The target was a DUF365 domain-containing protein with the sequence: MSTITGVTFPVPKHLMPRFFAEGKTVFIKPATVFKELKPGMKLVFYQSHEDTGYVGEATIKRIVIDDDPLAFFETFGDAIFLTKEEAKAYVENQERWQGVRVRKEAPRKRPWMALELEDVQKYDTVKKPERFVPVGGRYLKE

The starting design was a 64-residue minibinder with the sequence: QYKIVIKDEVDLEFYKWLKEEIGDESLFPHAREFYNQFRNAGYSEDESIEFSKEDIIYYIMLLQ

The two are predicted to dock like this:
Amino acid sequence: MSTITGVTFPVPKHLMPRFFAEGKTVFIKPATVFKELKPGMKLVFYQSHEDTGYVGEATIKRIVIDDDPLAFFETFGDAIFLTKEEAKAYVENQERWQGVRVRKEAPRKRPWMALELEDVQKYDTVKKPERFVPVGGRYLKE
Amino acid sequence: QYKIVIKDEVDLEFYKWLKEEIGDESLFPHAREFYNQFRNAGYSEDESIEFSKEDIIYYIMLLQ
């Protein structure tokens, strides 16, 4: 029997210092898959692209869903690991790519997820996952 | 060294999009995993394709 205990999300190496050195505490991403996440579960940071593996963890304090990720900056301000300018650029690039290849039956803009984190902790070593970690993340189970 | 196996029209769409628009076929296993995650969560084929592309685009933007 397995129970969801948390999630692992990939973050490229160059952004990890924002959580571990710069004190950022809010992770954001497009999301509709991880509906079973709850406050109290863990987020395990998967360092992606370079020097890959698990590099730290945090406890999920709050989960906020919004169709507009820029609205998260009203709630969380500069605690978000991306700047507002970076978030705007991602939204603009996403619309460009979708505009070229939008399927006519696709739904409206999907929501974004903000995870407010507490107890952010960097590991002493990079830990290798047992299974493939896709760039969109996956649940952790016991 | 990893060989991409195209099994259906959805695989073909991801492969062509990654090759022609993104320029990186190595992301194909990630696209397939996203698609499966969305389908298993009950999203339609069209939704699952579009959401998978969105997640890949977000990841690519984070790399910059």

The site on the target combined a largely nonpolar surface, formed by P12, L15, P30, F81, L82, Y90 and W112, with a loop running from F132 to G137 and a more polar region that included K29, T32, Q98, R108 and R110. The binder's third helix lay across the nonpolar and polar regions, its second helix met the loop, and its first helix reached target W97. All structures and binding effects described here were predicted by computation, and none was measured.

The first mutant, N40D+L62M, was expected to be a weaker binder than the starting design. Binder position 40, in the second helix, had no consistent contact with the target as either residue. L62, near the end of the third helix, had nestled among target P12, L15, F81 and L82. Methionine added a backbone hydrogen bond to target Y90 but gave up L82, suggesting that branched leucine fitted better, although the new charge at position 40 may also have contributed.

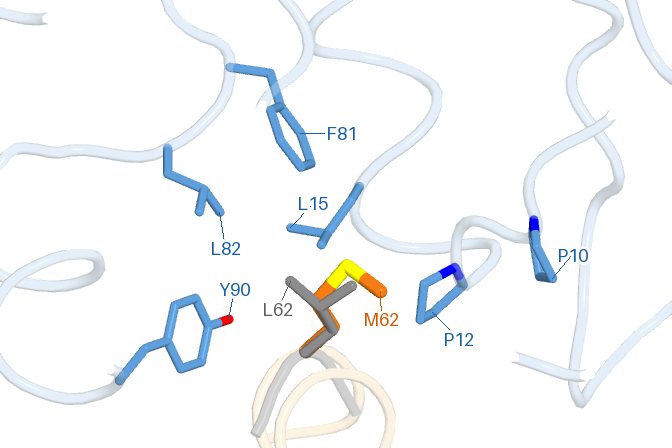
Binder mutation L62M is shown among target P12, L15, F81, L82 and Y90, with the old side chain in gray, the new one in orange and target residues in blue. Each close-up shows one of several predicted models, with close polar atoms joined by dashes; a bond that most other predictions lack is treated as absent in the text.

W17Y+L62M also gave a weaker predicted binder, and it could not be placed reliably on the target. Binder W17, in the first helix, had made no lasting target contact. The recurrence of L62M pointed toward a loss of leucine's nonpolar packing, but that mutation was not tested alone.

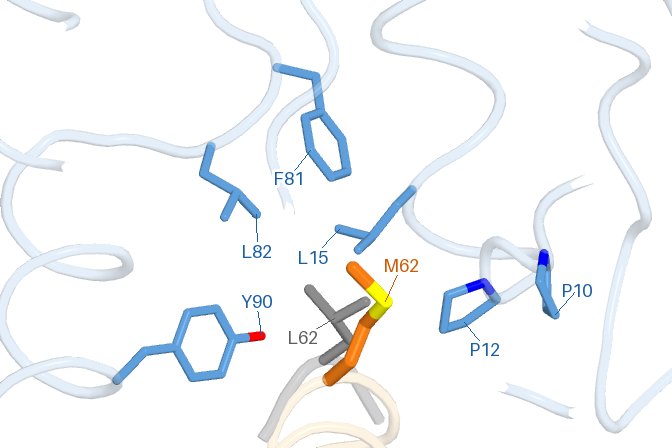
Binder mutation L62M is shown with target P10, P12, L15, F81, L82 and Y90.

With F51Y+Y58V, both in the third helix, the design was expected to bind more weakly, and its position on the target was uncertain. Binder F51 had rested against target P107 and R110. Binder Y58 had hydrogen-bonded to the backbone of target I28 while its ring lay among K29, P30, L82, Y90 and W112. Valine was probably too short to fill that space.

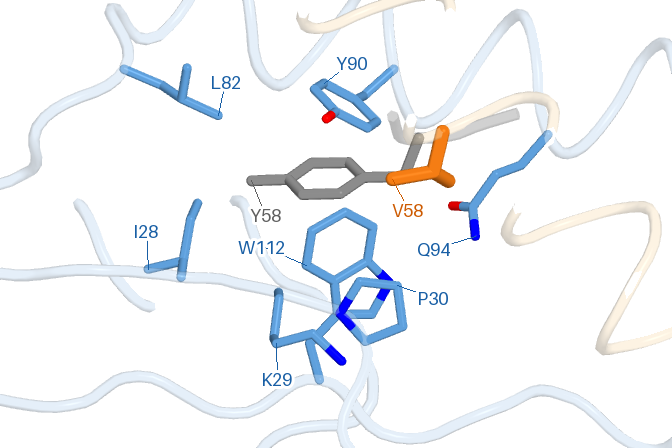
Binder mutation Y58V is shown with target I28, K29, P30, L82, Y90 and W112.

Q37R+E54Q was expected to be a far weaker binder and yielded no dependable model of the complex. Binder Q37 had touched target V33 and hydrogen-bonded to the G137 backbone, while binder E54 had a hydrogen bond to target Q98 and a salt bridge to R110. Both mutations made the binder more positive, which plausibly suited this arginine-rich site poorly.

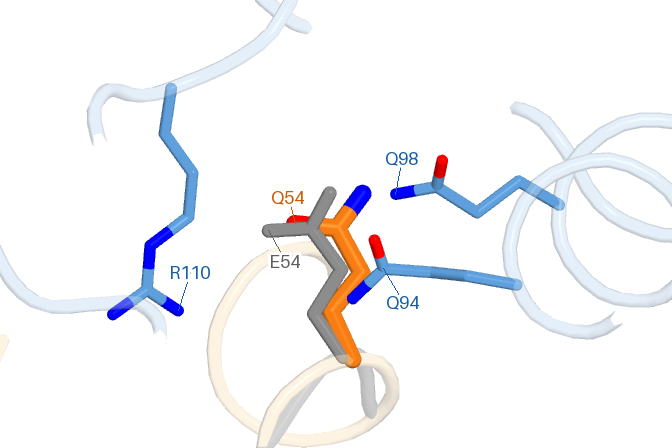
Binder mutation E54Q is shown near target Q94, Q98 and R110, with the mutant superimposed on the earlier design's pose.

For W17D+Y58M, the prediction was a much weaker binder, again without a reliable bound arrangement. Methionine could supply neither the ring nor the hydroxyl that binder Y58 had presented to the target. Replacing the large W17 with aspartate may also have destabilized the binder's first helix, and the two effects could not be separated.

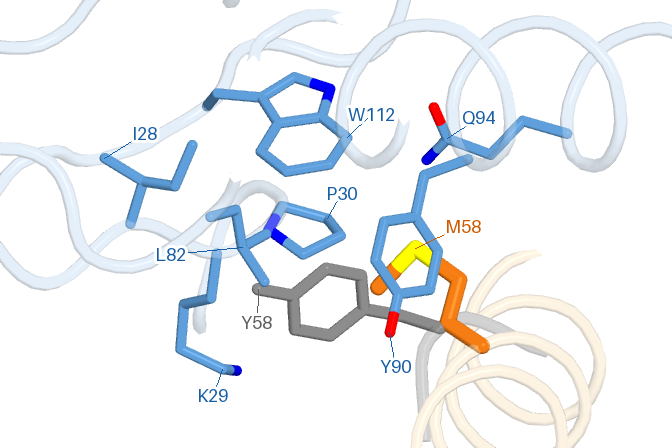
Binder mutation Y58M is shown with target I28, K29, P30, L82, Y90 and W112.

E50Y+F51Q was expected to bind about as well as the starting design and was not kept. In the third helix, E50 had touched target A106, whereas tyrosine reached Q98, R103 and P107. Binder Q51 lost the phenylalanine's contact with target P107 but added a hydrogen bond to R110. Elsewhere, the salt bridges from binder E13 to target R103 and from binder E54 to target R110 disappeared, so gains and losses may have cancelled.

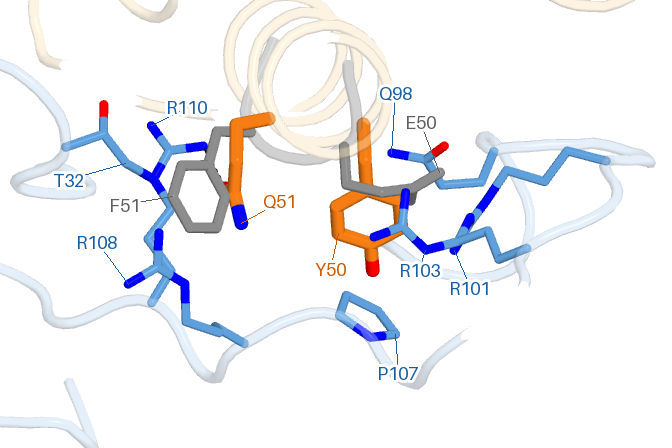
Binder mutations E50Y+F51Q are shown with target Q98, R103, P107 and R110.

A weaker binder was predicted for Q37N+M61T, whose placement on the target remained unresolved. Asparagine may have been too short to reach the target G137 backbone as glutamine had. Binder M61 had lain against target Y90 and N93, and threonine offered both less reach and a lower tendency to form a helix. Either mutation could have been responsible.

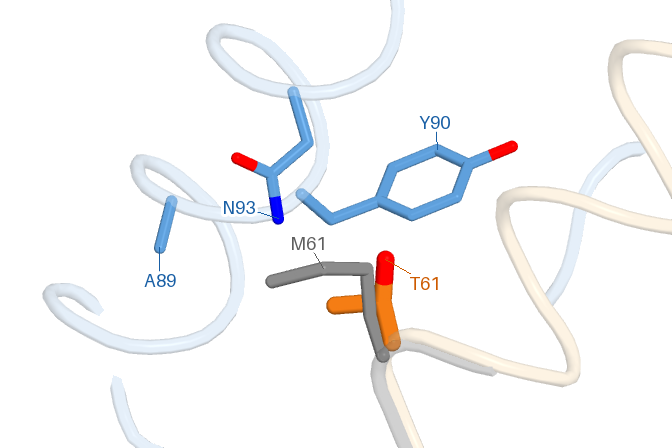
Binder mutation M61T is shown with target A89, Y90 and N93.

Y58F+L62F was likewise expected to be a weaker binder. Binder F58 preserved the ring contacts but, lacking a hydroxyl, lost the hydrogen bond to target I28. Binder F62 left target P12, L15 and F81, lost its backbone hydrogen bond to H14, and lay against L82, E86 and Y90. The larger ring apparently did not fit where leucine had, although the missing hydroxyl could also explain the decline.

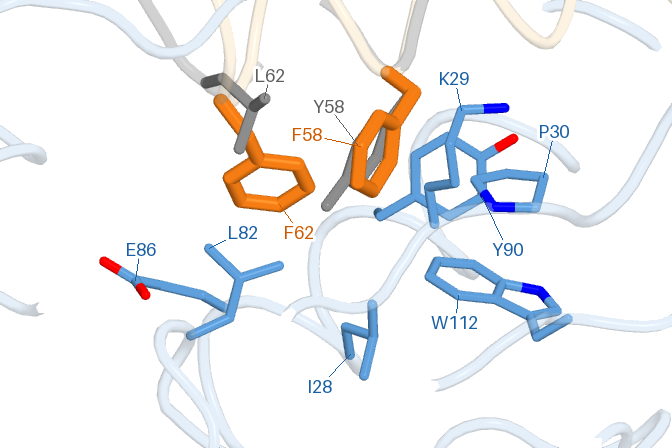
Binder mutations Y58F+L62F are shown with target I28, P30, L82, E86, Y90 and W112.

Q37M+I60V left predicted binding essentially unchanged. Methionine at binder position 37 traded the contact with target V33 and the hydrogen bond to G137 for packing against the target's F34, an apparently even exchange. Binder I60 had no persistent partner on the target, and valine only grazed W97.

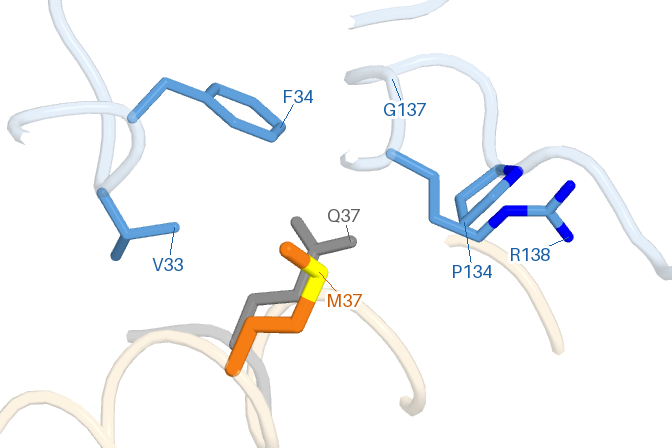
Binder mutation Q37M is shown with target V33, F34, P134, G137 and R138.

A31M+F51W was expected to be neither stronger nor weaker, so the starting sequence remained the best design so far. Binder position 31, in the second helix, made no regular target contact before or after. Tryptophan at position 51 no longer met target P107 but retained the packing and backbone hydrogen bond with R110, suggesting that there was room for a larger ring.

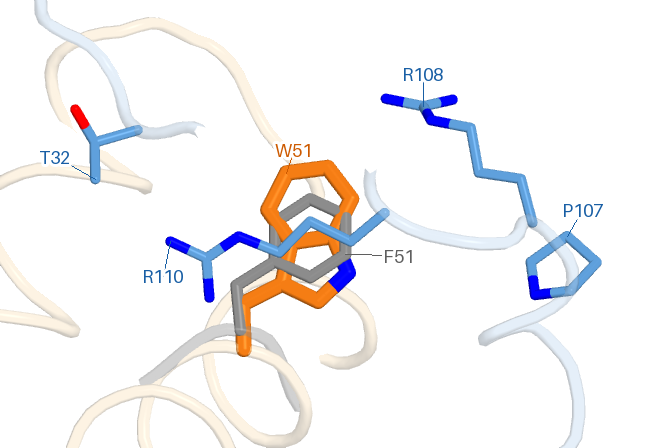
Binder mutation F51W is shown with target T32, P107, R108 and R110.

F34T+I56F was expected to be a far stronger binder and became the best design so far. In the binder's second helix, F34 had covered target V135 and G136, whereas threonine only brushed P134 and V135. In the third helix, I56 had lacked a stable target contact, but phenylalanine reached V135. Binder D55 also gained contact with target G136, binder Y59 met target P10, and binder E47 formed a salt bridge with target R108. The ring facing V135 thus came from a different helix, which may have let the third helix settle closer to the loop. Neither mutation was tested alone, and both were carried forward.

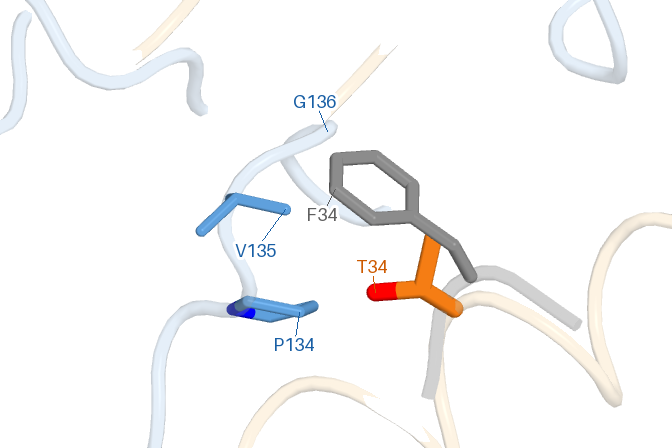
Binder mutation F34T is shown with target P134, V135 and G136.

Adding P29Q+Y43F to this design produced a far weaker predicted binder. Binder P29 had only skimmed target F132, and glutamine made fuller contact. Y43, in the loop before the third helix, had lightly touched target T32, K35 and R108, while phenylalanine settled against T32. These contacts did not explain the large decline, although losing the proline or the hydroxyl might have altered the binder's local structure.

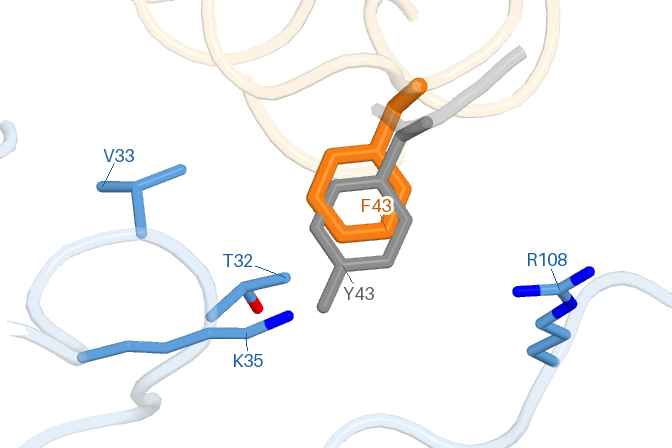
Binder mutation Y43F is shown with target T32, V33, K35 and R108.

Q37I+F51W was also expected to bind far more weakly than the best design so far. Binder I37 touched target V33 in place of the hydrogen bond to G137, while binder W51 kept the contacts with target R108 and R110. Earlier mutants had tolerated both F51W and the loss of that hydrogen bond. Isoleucine's branching close to the helix backbone was therefore a possible cause, though the surrounding design had changed in the meantime.

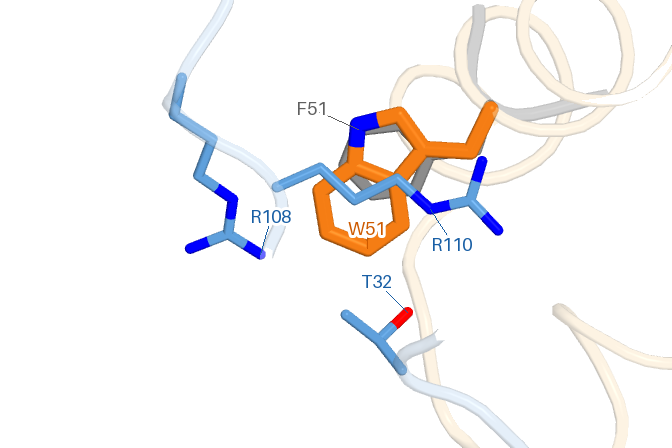
Binder mutation F51W is shown with target T32, R108 and R110.

W17F+Q37M made little difference to expected binding and was not retained. Binder F17 leaned on target W97, which tryptophan had only just reached, and binder M37 again exchanged the G137 hydrogen bond for contact with target F34. Methionine, unbranched and similar in length, seemed an adequate substitute for glutamine.

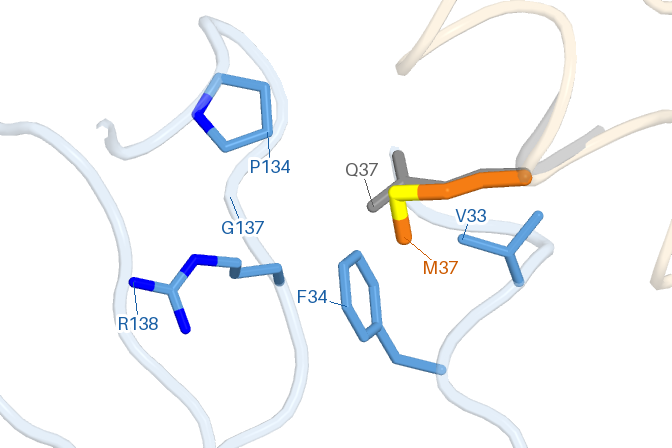
Binder mutation Q37M is shown beside target V33, F34, P134, G137 and R138.

The mutant F38Q+E54D was expected to be a stronger binder and took over as the best design so far. In the second helix, F38 had lain against target T32, V33 and R110, whereas glutamine hydrogen-bonded to T32. The shorter acid at binder position 54 lost its links to target Y90 and Q94, but kept the Q98 hydrogen bond and the R110 salt bridge and now also packed against that arginine. Binder D55 gained a salt bridge to target K29, and binder W17 a hydrogen bond to the target W97 backbone. Together, the smaller side chains may have improved the fit to this polar region.

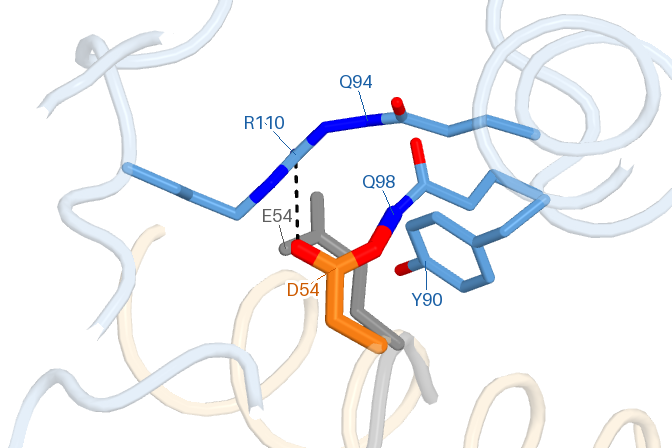
Binder mutation E54D is shown with target Y90, Q94, Q98 and R110.

On that background, Q38N+F51L was expected to be a much weaker binder. Binder N38 lost the hydrogen bond to target T32 and scarcely reached V33. Leucine at position 51 kept the phenylalanine's contact with target R110 but not with T32, and binder Y43 lost its hydrogen bonds to target T32 and K35. This shared retreat from T32 was the likeliest explanation.

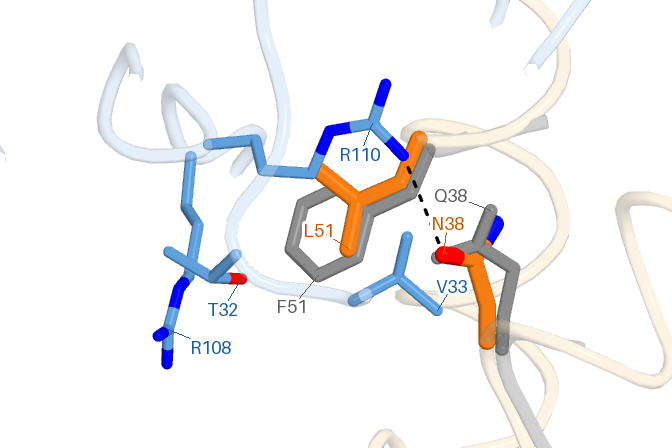
Binder mutations Q38N+F51L are shown with target T32, V33, R108 and R110.

A31M+F56T was predicted to bind more weakly than the best design so far. Binder position 31 again stayed out of the interface, while threonine at position 56 made only glancing contact with target V135. Because A31M had been tolerated in an earlier mutant, loss of the ring against V135 was the more probable cause.

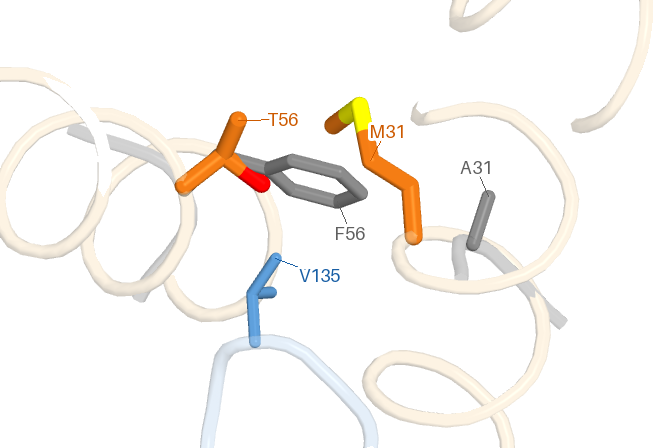
Binder mutations A31M+F56T are shown with target V135.

The best design overall carried F34T+F38Q+E54D+I56F, had a confidently modelled interface, and was expected to be a far stronger binder than the starting design. Its sequence was: QYKIVIKDEVDLEFYKWLKEEIGDESLFPHARETYNQQRNAGYSEDESIEFSKDDFIYYIMLLQ

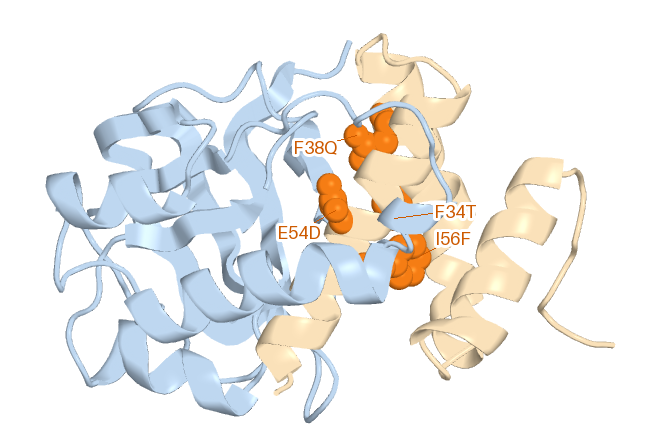
The whole final complex is shown with the target in pale blue, the binder in pale orange and the side chains that differ from the start as orange spheres.

Taken together, the predictions favored a binder anchored by its third helix. Tyrosine at position 58 supplied a ring for the surface around target P30, L82, Y90 and W112 and a hydroxyl for the I28 backbone, while leucine at 62 fitted among target P12, L15, F81 and L82. Phenylalanine at 56, paired with a small threonine at 34, covered target V135 alongside binder H30 and Y59, which were never varied. In the polar region, the predictions favored aspartate at 54 facing target Q98 and R110, together with glutamine at 38, tyrosine at 43 and phenylalanine at 51 around target T32. Position 37 accepted glutamine or methionine.

Because mutations came in pairs, the evidence against any single one was indirect. The predictions nonetheless argued against replacing binder Y58 or L62, shrinking F56, adding positive charge opposite the target's arginines, placing isoleucine at 37, and trimming the side chains that surrounded target T32.